# Side-chain changes in a minibinder against a nitrite reductase subunit

The target is the assimilatory nitrite reductase small subunit from Micrococcaceae, possibly one domain of it: MALGMTSGVAADWLPACWIDDLPIGWGQSLWLDGRQVAIFRFPDGTVHATSPACPSTGAPVMAAGIMGTRLTSEGLVHTLTGAGRKEGYRLDTGECLAPDRPRLPVHPVRVEAGRVLVGAATLQLPQE

The starting design is a 66-residue minibinder: SVPAAMKSVFAMVKADTKFNKQGKISDKELFDRSLFNLEEAFPDVDIDEEAFYEGFDDIVEYAENQ

The two are predicted to dock like this:
Amino acid sequence: MALGMTSGVAADWLPACWIDDLPIGWGQSLWLDGRQVAIFRFPDGTVHATSPACPSTGAPVMAAGIMGTRLTSEGLVHTLTGAGRKEGYRLDTGECLAPDRPRLPVHPVRVEAGRVLVGAATLQLPQE
Amino acid sequence: SVPAAMKSVFAMVKADTKFNKQGKISDKELFDRSLFNLEEAFPDVDIDEEAFYEGFDDIVEYAENQ
Repeated sequence: MALGMTSGVAADWLPACWIDDLPIGWGQSLWLDGRQVAIFRFPDGTVHATSPACPSTGAPVMAAGIMGTRLTSEGLVHTLTGAGRKEGYRLDTGECLAPDRPRLPVHPVRVEAGRVLVGAATLQLPQE
Repeated sequence: SVPAAMKSVFAMVKADTKFNKQGKISDKELFDRSLFNLEEAFPDVDIDEEAFYEGFDDIVEYAENQ
């Protein structure tokens, strides 16, 4: 018997903004459902959303981070580097590019008919 | 691929140059972010920062024409 996704809760999709209102290459903070979310628009049309807090310090500074792209053996990934050019995070998973560092929580994002929708819950990743 | 990574770097330089021409970021911020994007894309390559500085106006012009 095949199992469907029994543990996946349908994400509540929060209307965040119109994509045309996001500056390309610069993060923004938005209030969504009573909390801040950091939003990032890349030149290729990809949009990412993260917790606003630096995972290592707790400071609410990630929207001011520097957006970038890293060529990896698996392809290009979009990155976000905290203020002071310290730790970089891949934005698809939130994992730090340096080993053994805390992860940056990321939200799923969809763009539908020019509307940016942000999942209320952050993505769940394996602990190992 | 290297060509795709360079395309991404120039797309970011183009976006930042637009902000610079609008007065939203300084020339120094434009330079620093452009160098960062190149270094981030290719973390195992030593970038000659002096050569990058000396060629930066040409880099911006190229990016704007992409």

The site includes a target loop from Pro23 to Trp26, another carrying Pro43 and Asp44, and strand residues Ile66 to Leu71. The binder meets it with two helices and their adjoining loops.

All structures and binding effects described here are computed predictions, not measurements. Each trial changes one binder residue in the parent, meaning the best design so far.

## Trial 1: p.Met12Ile

Met12, in helix 1, rests against target Pro43 and Met67. With isoleucine, predicted binding is much weaker, and no reliable pose emerges. A shorter, branched side chain probably cannot match methionine's flexible reach.

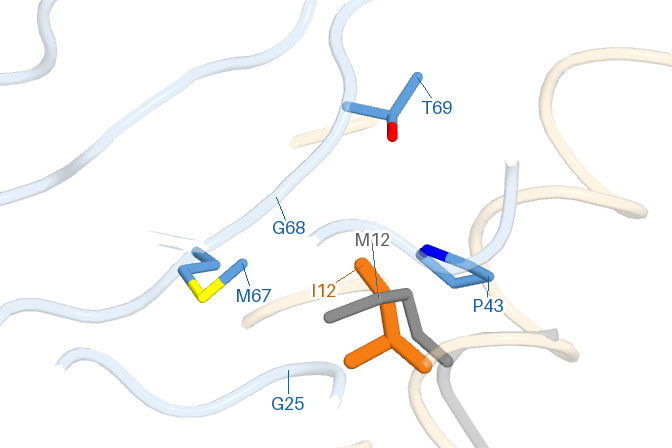
The change p.Met12Ile, with the old side chain gray, the new one orange, and target residues, including Pro43 and Met67, blue. Here and below, any dashes link polar atoms that lie close in one sampled model; some don't hold up in repeat predictions, and the text doesn't count them.

## Trial 2: p.Ile25Gln

Ile25 lies in a binder loop and touches target Trp26. Glutamine is strongly disfavored by the calculation, which cannot place the binder confidently. A polar amide may be a poor substitute for hydrocarbon against the indole ring.

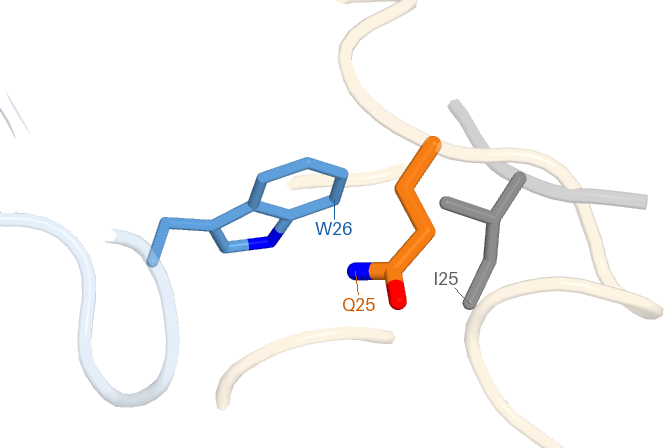
The change p.Ile25Gln beside target Trp26.

## Trial 3: p.Phe19Gln

Phe19 of helix 1 contacts target Pro23 and Trp26. Replacing it with glutamine is predicted to impair binding severely. The pose becomes uncertain, plausibly because both target rings lose a broad, nonpolar partner.

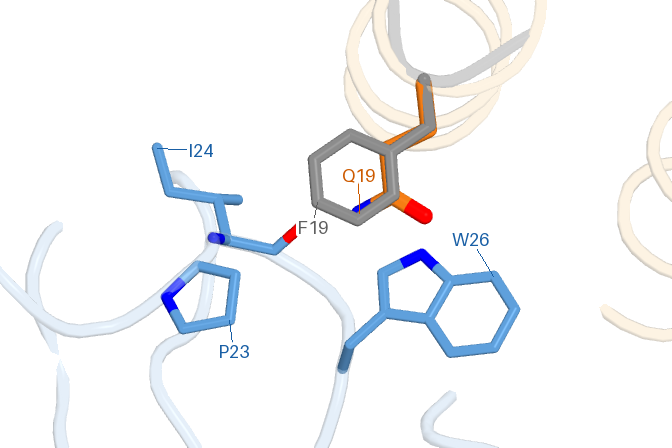
The p.Phe19Gln variant laid onto the parent's pose, near target Pro23, Ile24 and Trp26.

## Trial 4: p.Glu40Met

Glu40, in helix 2, makes a salt bridge and a backbone hydrogen bond with target Arg70. Predicted binding is weaker with methionine, and the model finds no dependable arrangement. Methionine is similar in length but neutral, so the lost charge pairing is the likely cost.

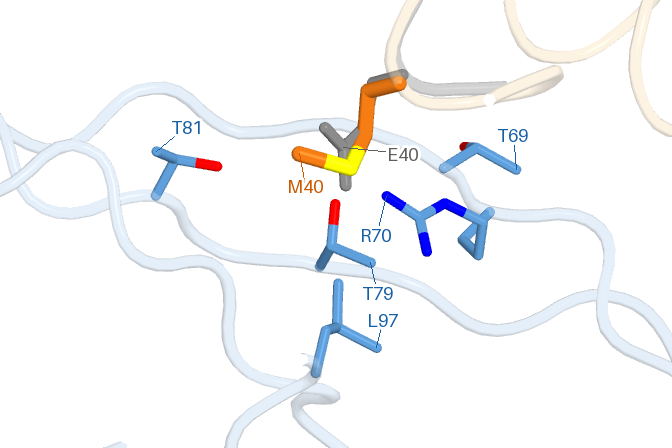
The change p.Glu40Met near target Arg70, Thr79 and Thr81.

## Trial 5: p.Arg33Pro

From helix 2, Arg33 hydrogen-bonds to the backbone of target Gly25 and lies against target Trp26. The calculation heavily disfavors proline and yields no trustworthy complex. Proline removes the long side chain and tends to break helices, and either effect could be responsible.

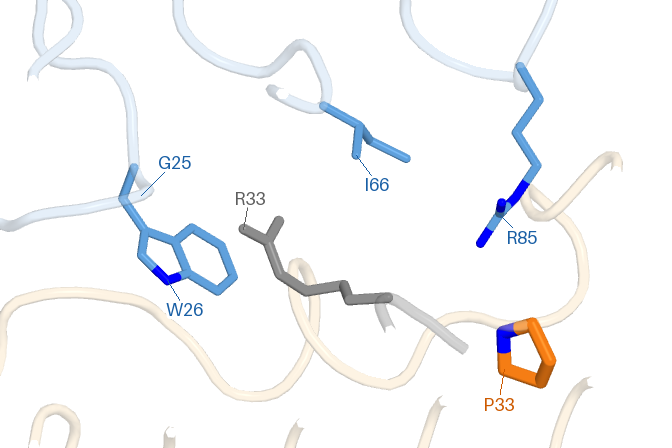
The p.Arg33Pro variant laid onto the parent's pose, near target Gly25, Trp26 and Ile66.

## Trial 6: p.Ser8Ile

Ser8, in helix 1, touches target Thr69 and hydrogen-bonds to it. Isoleucine is predicted to improve binding greatly, and this design becomes the parent.

Ile8 sits against target Asp44 and Thr69. Elsewhere, binder Met12, Glu40 and Phe42 gain contact with target Gly25, Gly68 and Leu71, respectively. The backbone hydrogen bonds from Glu40 to target Arg70 and from Ala41 to target Thr69 disappear. Filling space with a nonpolar side chain appears to be worth more here than serine's hydrogen bond.

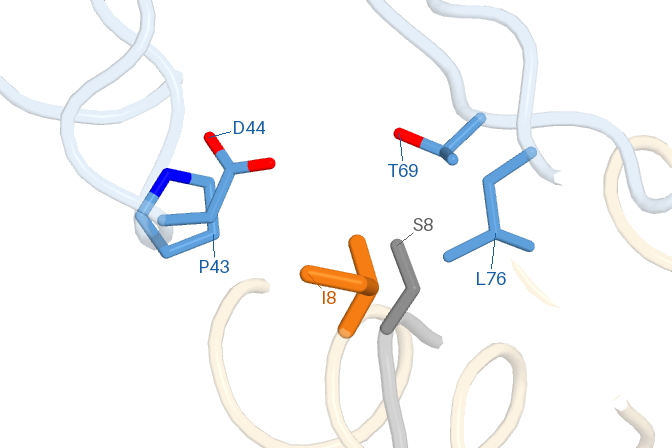
The change p.Ser8Ile near target Asp44, Thr69 and Leu76.

## Trial 7: p.Ala41Leu

Ala41, in helix 2, shares a backbone hydrogen bond with target Leu71. Leucine is disfavored by the calculation. It touches target Arg70 and Leu71 and restores the backbone bond to target Thr69, but binder Phe42 loses contact with Leu71. The added bulk may displace a more useful neighbor.

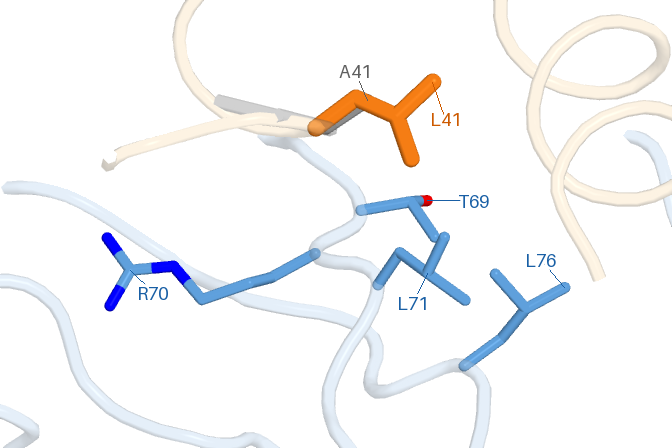
The change p.Ala41Leu beside target Thr69, Arg70 and Leu71.

## Trial 8: p.Glu29His

Glu29 of helix 2 only grazes target Trp26. With histidine, predicted binding is weaker. The new ring does lie against that tryptophan, so the contacts do not explain the result.

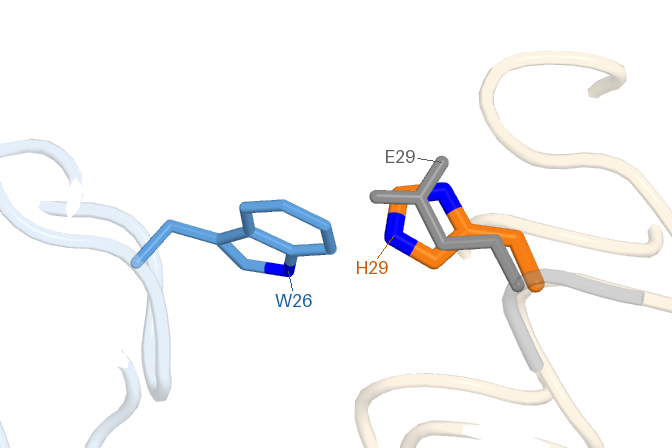
The change p.Glu29His beside target Trp26.

## Trial 9: p.Ile8Glu

The parent's Ile8 contacts target Asp44 and Thr69. Glutamate is predicted to impair binding greatly. It still touches Thr69, but brings a negative charge close to Asp44, so repulsion and lost nonpolar surface are likely causes. Binder Ala41 regains its bond to target Thr69, while Glu40 loses contact with target Gly68.

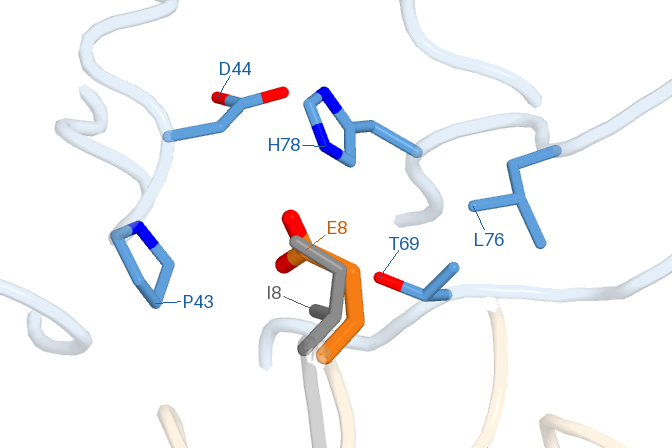
The change p.Ile8Glu near target Asp44, Thr69 and His78.

## Trial 10: p.Phe42Val

Phe42, in the loop after helix 2, leans on target Leu71. Predicted binding is far weaker with valine. It makes no lasting target contact, and binder Ala5 and Glu40 lose target Leu71 and Gly68, respectively, although Ala41 regains its bond to target Thr69. Valine seems too short to support the nonpolar cluster around Leu71.

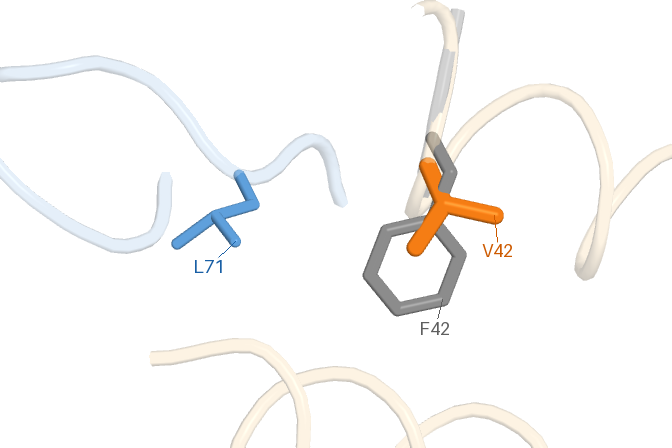
The change p.Phe42Val beside target Leu71.

## Trial 11: p.Ala41Val

Ala41, bonded through its backbone to target Leu71, now becomes valine. The calculation strongly disfavors this change. Backbone bonds form with both target Thr69 and Leu71, yet binder Ala5 and Phe42 lose their hold on Leu71. As with leucine, crowding is plausible, and valine's low helix propensity may add to the cost.

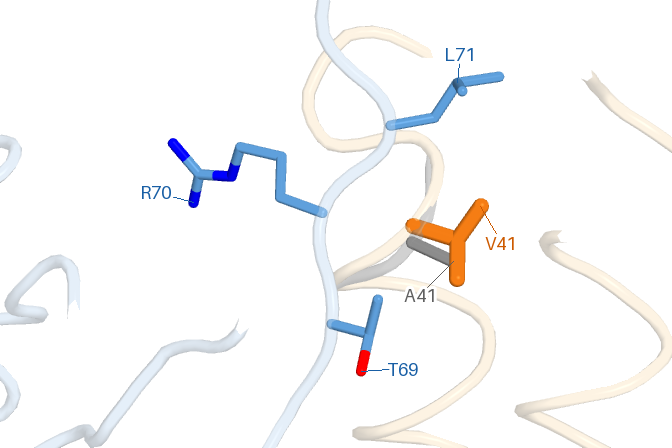
The change p.Ala41Val beside target Thr69, Arg70 and Leu71.

## Trial 12: p.Asp16Tyr

In the parent, Asp16 of helix 1 hydrogen-bonds to target Trp26. Predicted binding is stronger with tyrosine, which is carried forward alongside Ile8.

Tyr16 rests against the tryptophan. Binder Arg33 gives up its bond to target Gly25 and gains contact with target Ile66, while Asn37 forms a hydrogen bond to the backbone of target Met67. An aromatic partner probably suits the large indole ring, though these accompanying shifts may also contribute.

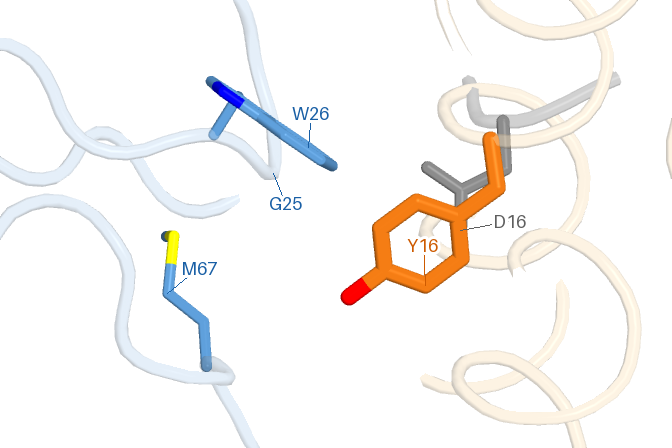
The change p.Asp16Tyr near target Gly25, Trp26 and Met67.

## Trial 13: p.Asp32Asn

Asp32, in helix 2, has only marginal contact with target Arg85. Asparagine leaves predicted binding essentially unchanged, and the parent is retained. Asn32 has no persistent target partner, suggesting that this charge contributes little.

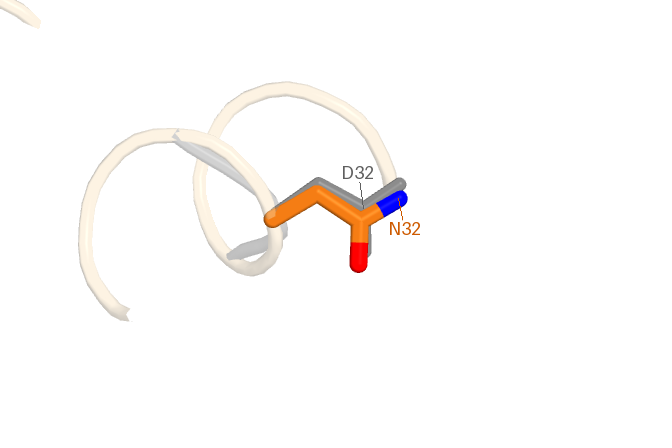
The change p.Asp32Asn, with no target residue near enough to be drawn.

## Trial 14: p.Phe42Tyr

Tyrosine adds a hydroxyl to the Phe42 ring, which contacts target Leu71. This is predicted to impair binding. Tyr42 keeps no stable target contact and Tyr16 loses target Trp26, although Arg33 gains a hydrogen bond to the backbone of target Ala64. The hydroxyl may be too polar or bulky for this spot.

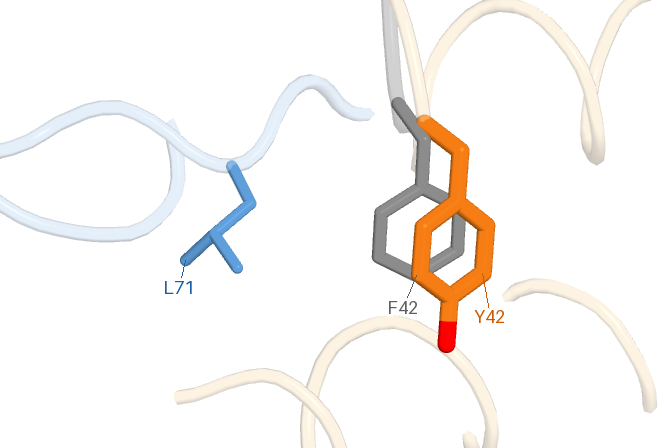
The change p.Phe42Tyr beside target Leu71.

## Trial 15: p.Met12Ser

Met12 now spans target Gly25, Pro43 and Met67. Serine is sharply disfavored by the calculation. It merely brushes target Pro43, which, together with the isoleucine result, suggests that this position needs a long, nonpolar side chain.

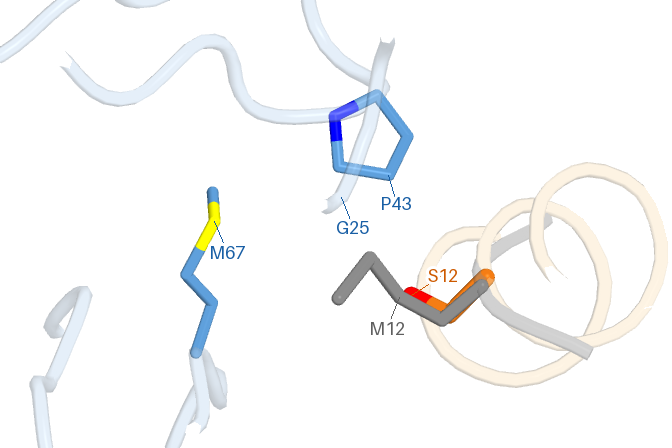
The change p.Met12Ser near target Gly25, Pro43 and Met67.

## Trial 16: p.Ala41Glu

In the current parent, Ala41 makes backbone hydrogen bonds with target Thr69 and Leu71. With glutamate, predicted binding is much weaker, and no convincing pose remains. Since leucine and valine are also disfavored, limited room is the simplest shared explanation.

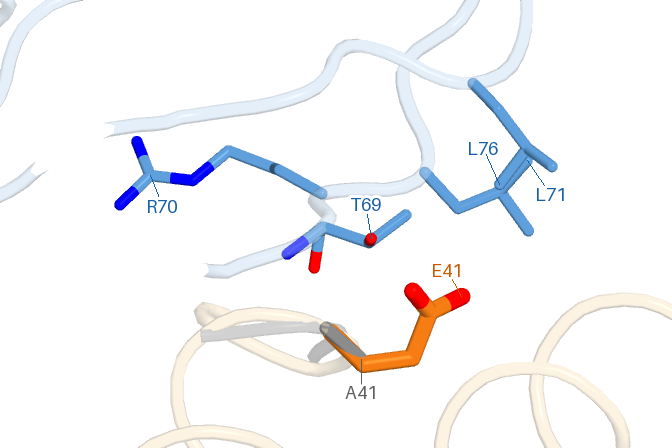
The change p.Ala41Glu beside target Thr69, Arg70 and Leu71.

## The resulting design

The best design combines p.Ser8Ile and p.Asp16Tyr: SVPAAMKIVFAMVKAYTKFNKQGKISDKELFDRSLFNLEEAFPDVDIDEEAFYEGFDDIVEYAENQ

Its predicted binding is much stronger than that of the starting design, and its interface is modelled with confidence.

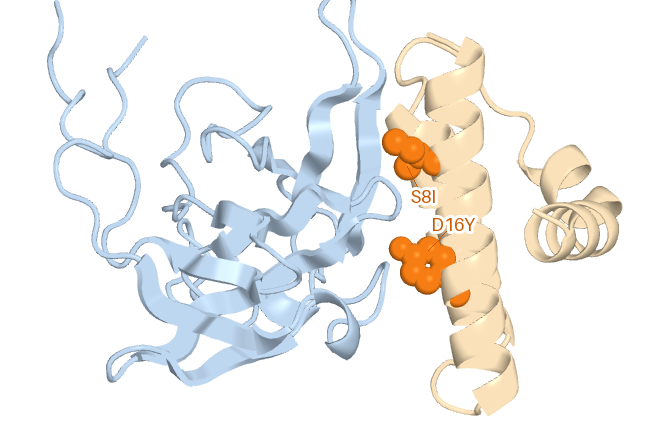
The whole final complex, with the target pale blue, the binder pale orange, and the changed side chains, Ile8 and Tyr16, as orange spheres.

## What this target wants from a binder

The predictions favor nonpolar and aromatic side chains around target Trp26, supplied by binder Tyr16, Phe19 and Ile25. On helix 1, they also favor a nonpolar Ile8 against target Thr69 and a long, flexible Met12 reaching target Gly25, Pro43 and Met67.

Along the target strand, the preferred arrangement has Arg33 against target Ile66 and nearby Trp26, and an acidic Glu40 paired with target Arg70. A small Ala41 bonds backbone to backbone with the strand, while the Phe42 ring covers target Leu71.

The calculations argue against negative charge near target Asp44, polar replacements at binder positions 19 and 25, shorter side chains at 12, proline at 33, larger side chains at 41, and valine or tyrosine at 42. An added contact or hydrogen bond does not guarantee stronger predicted binding, so judge each change by what its neighbors keep as well.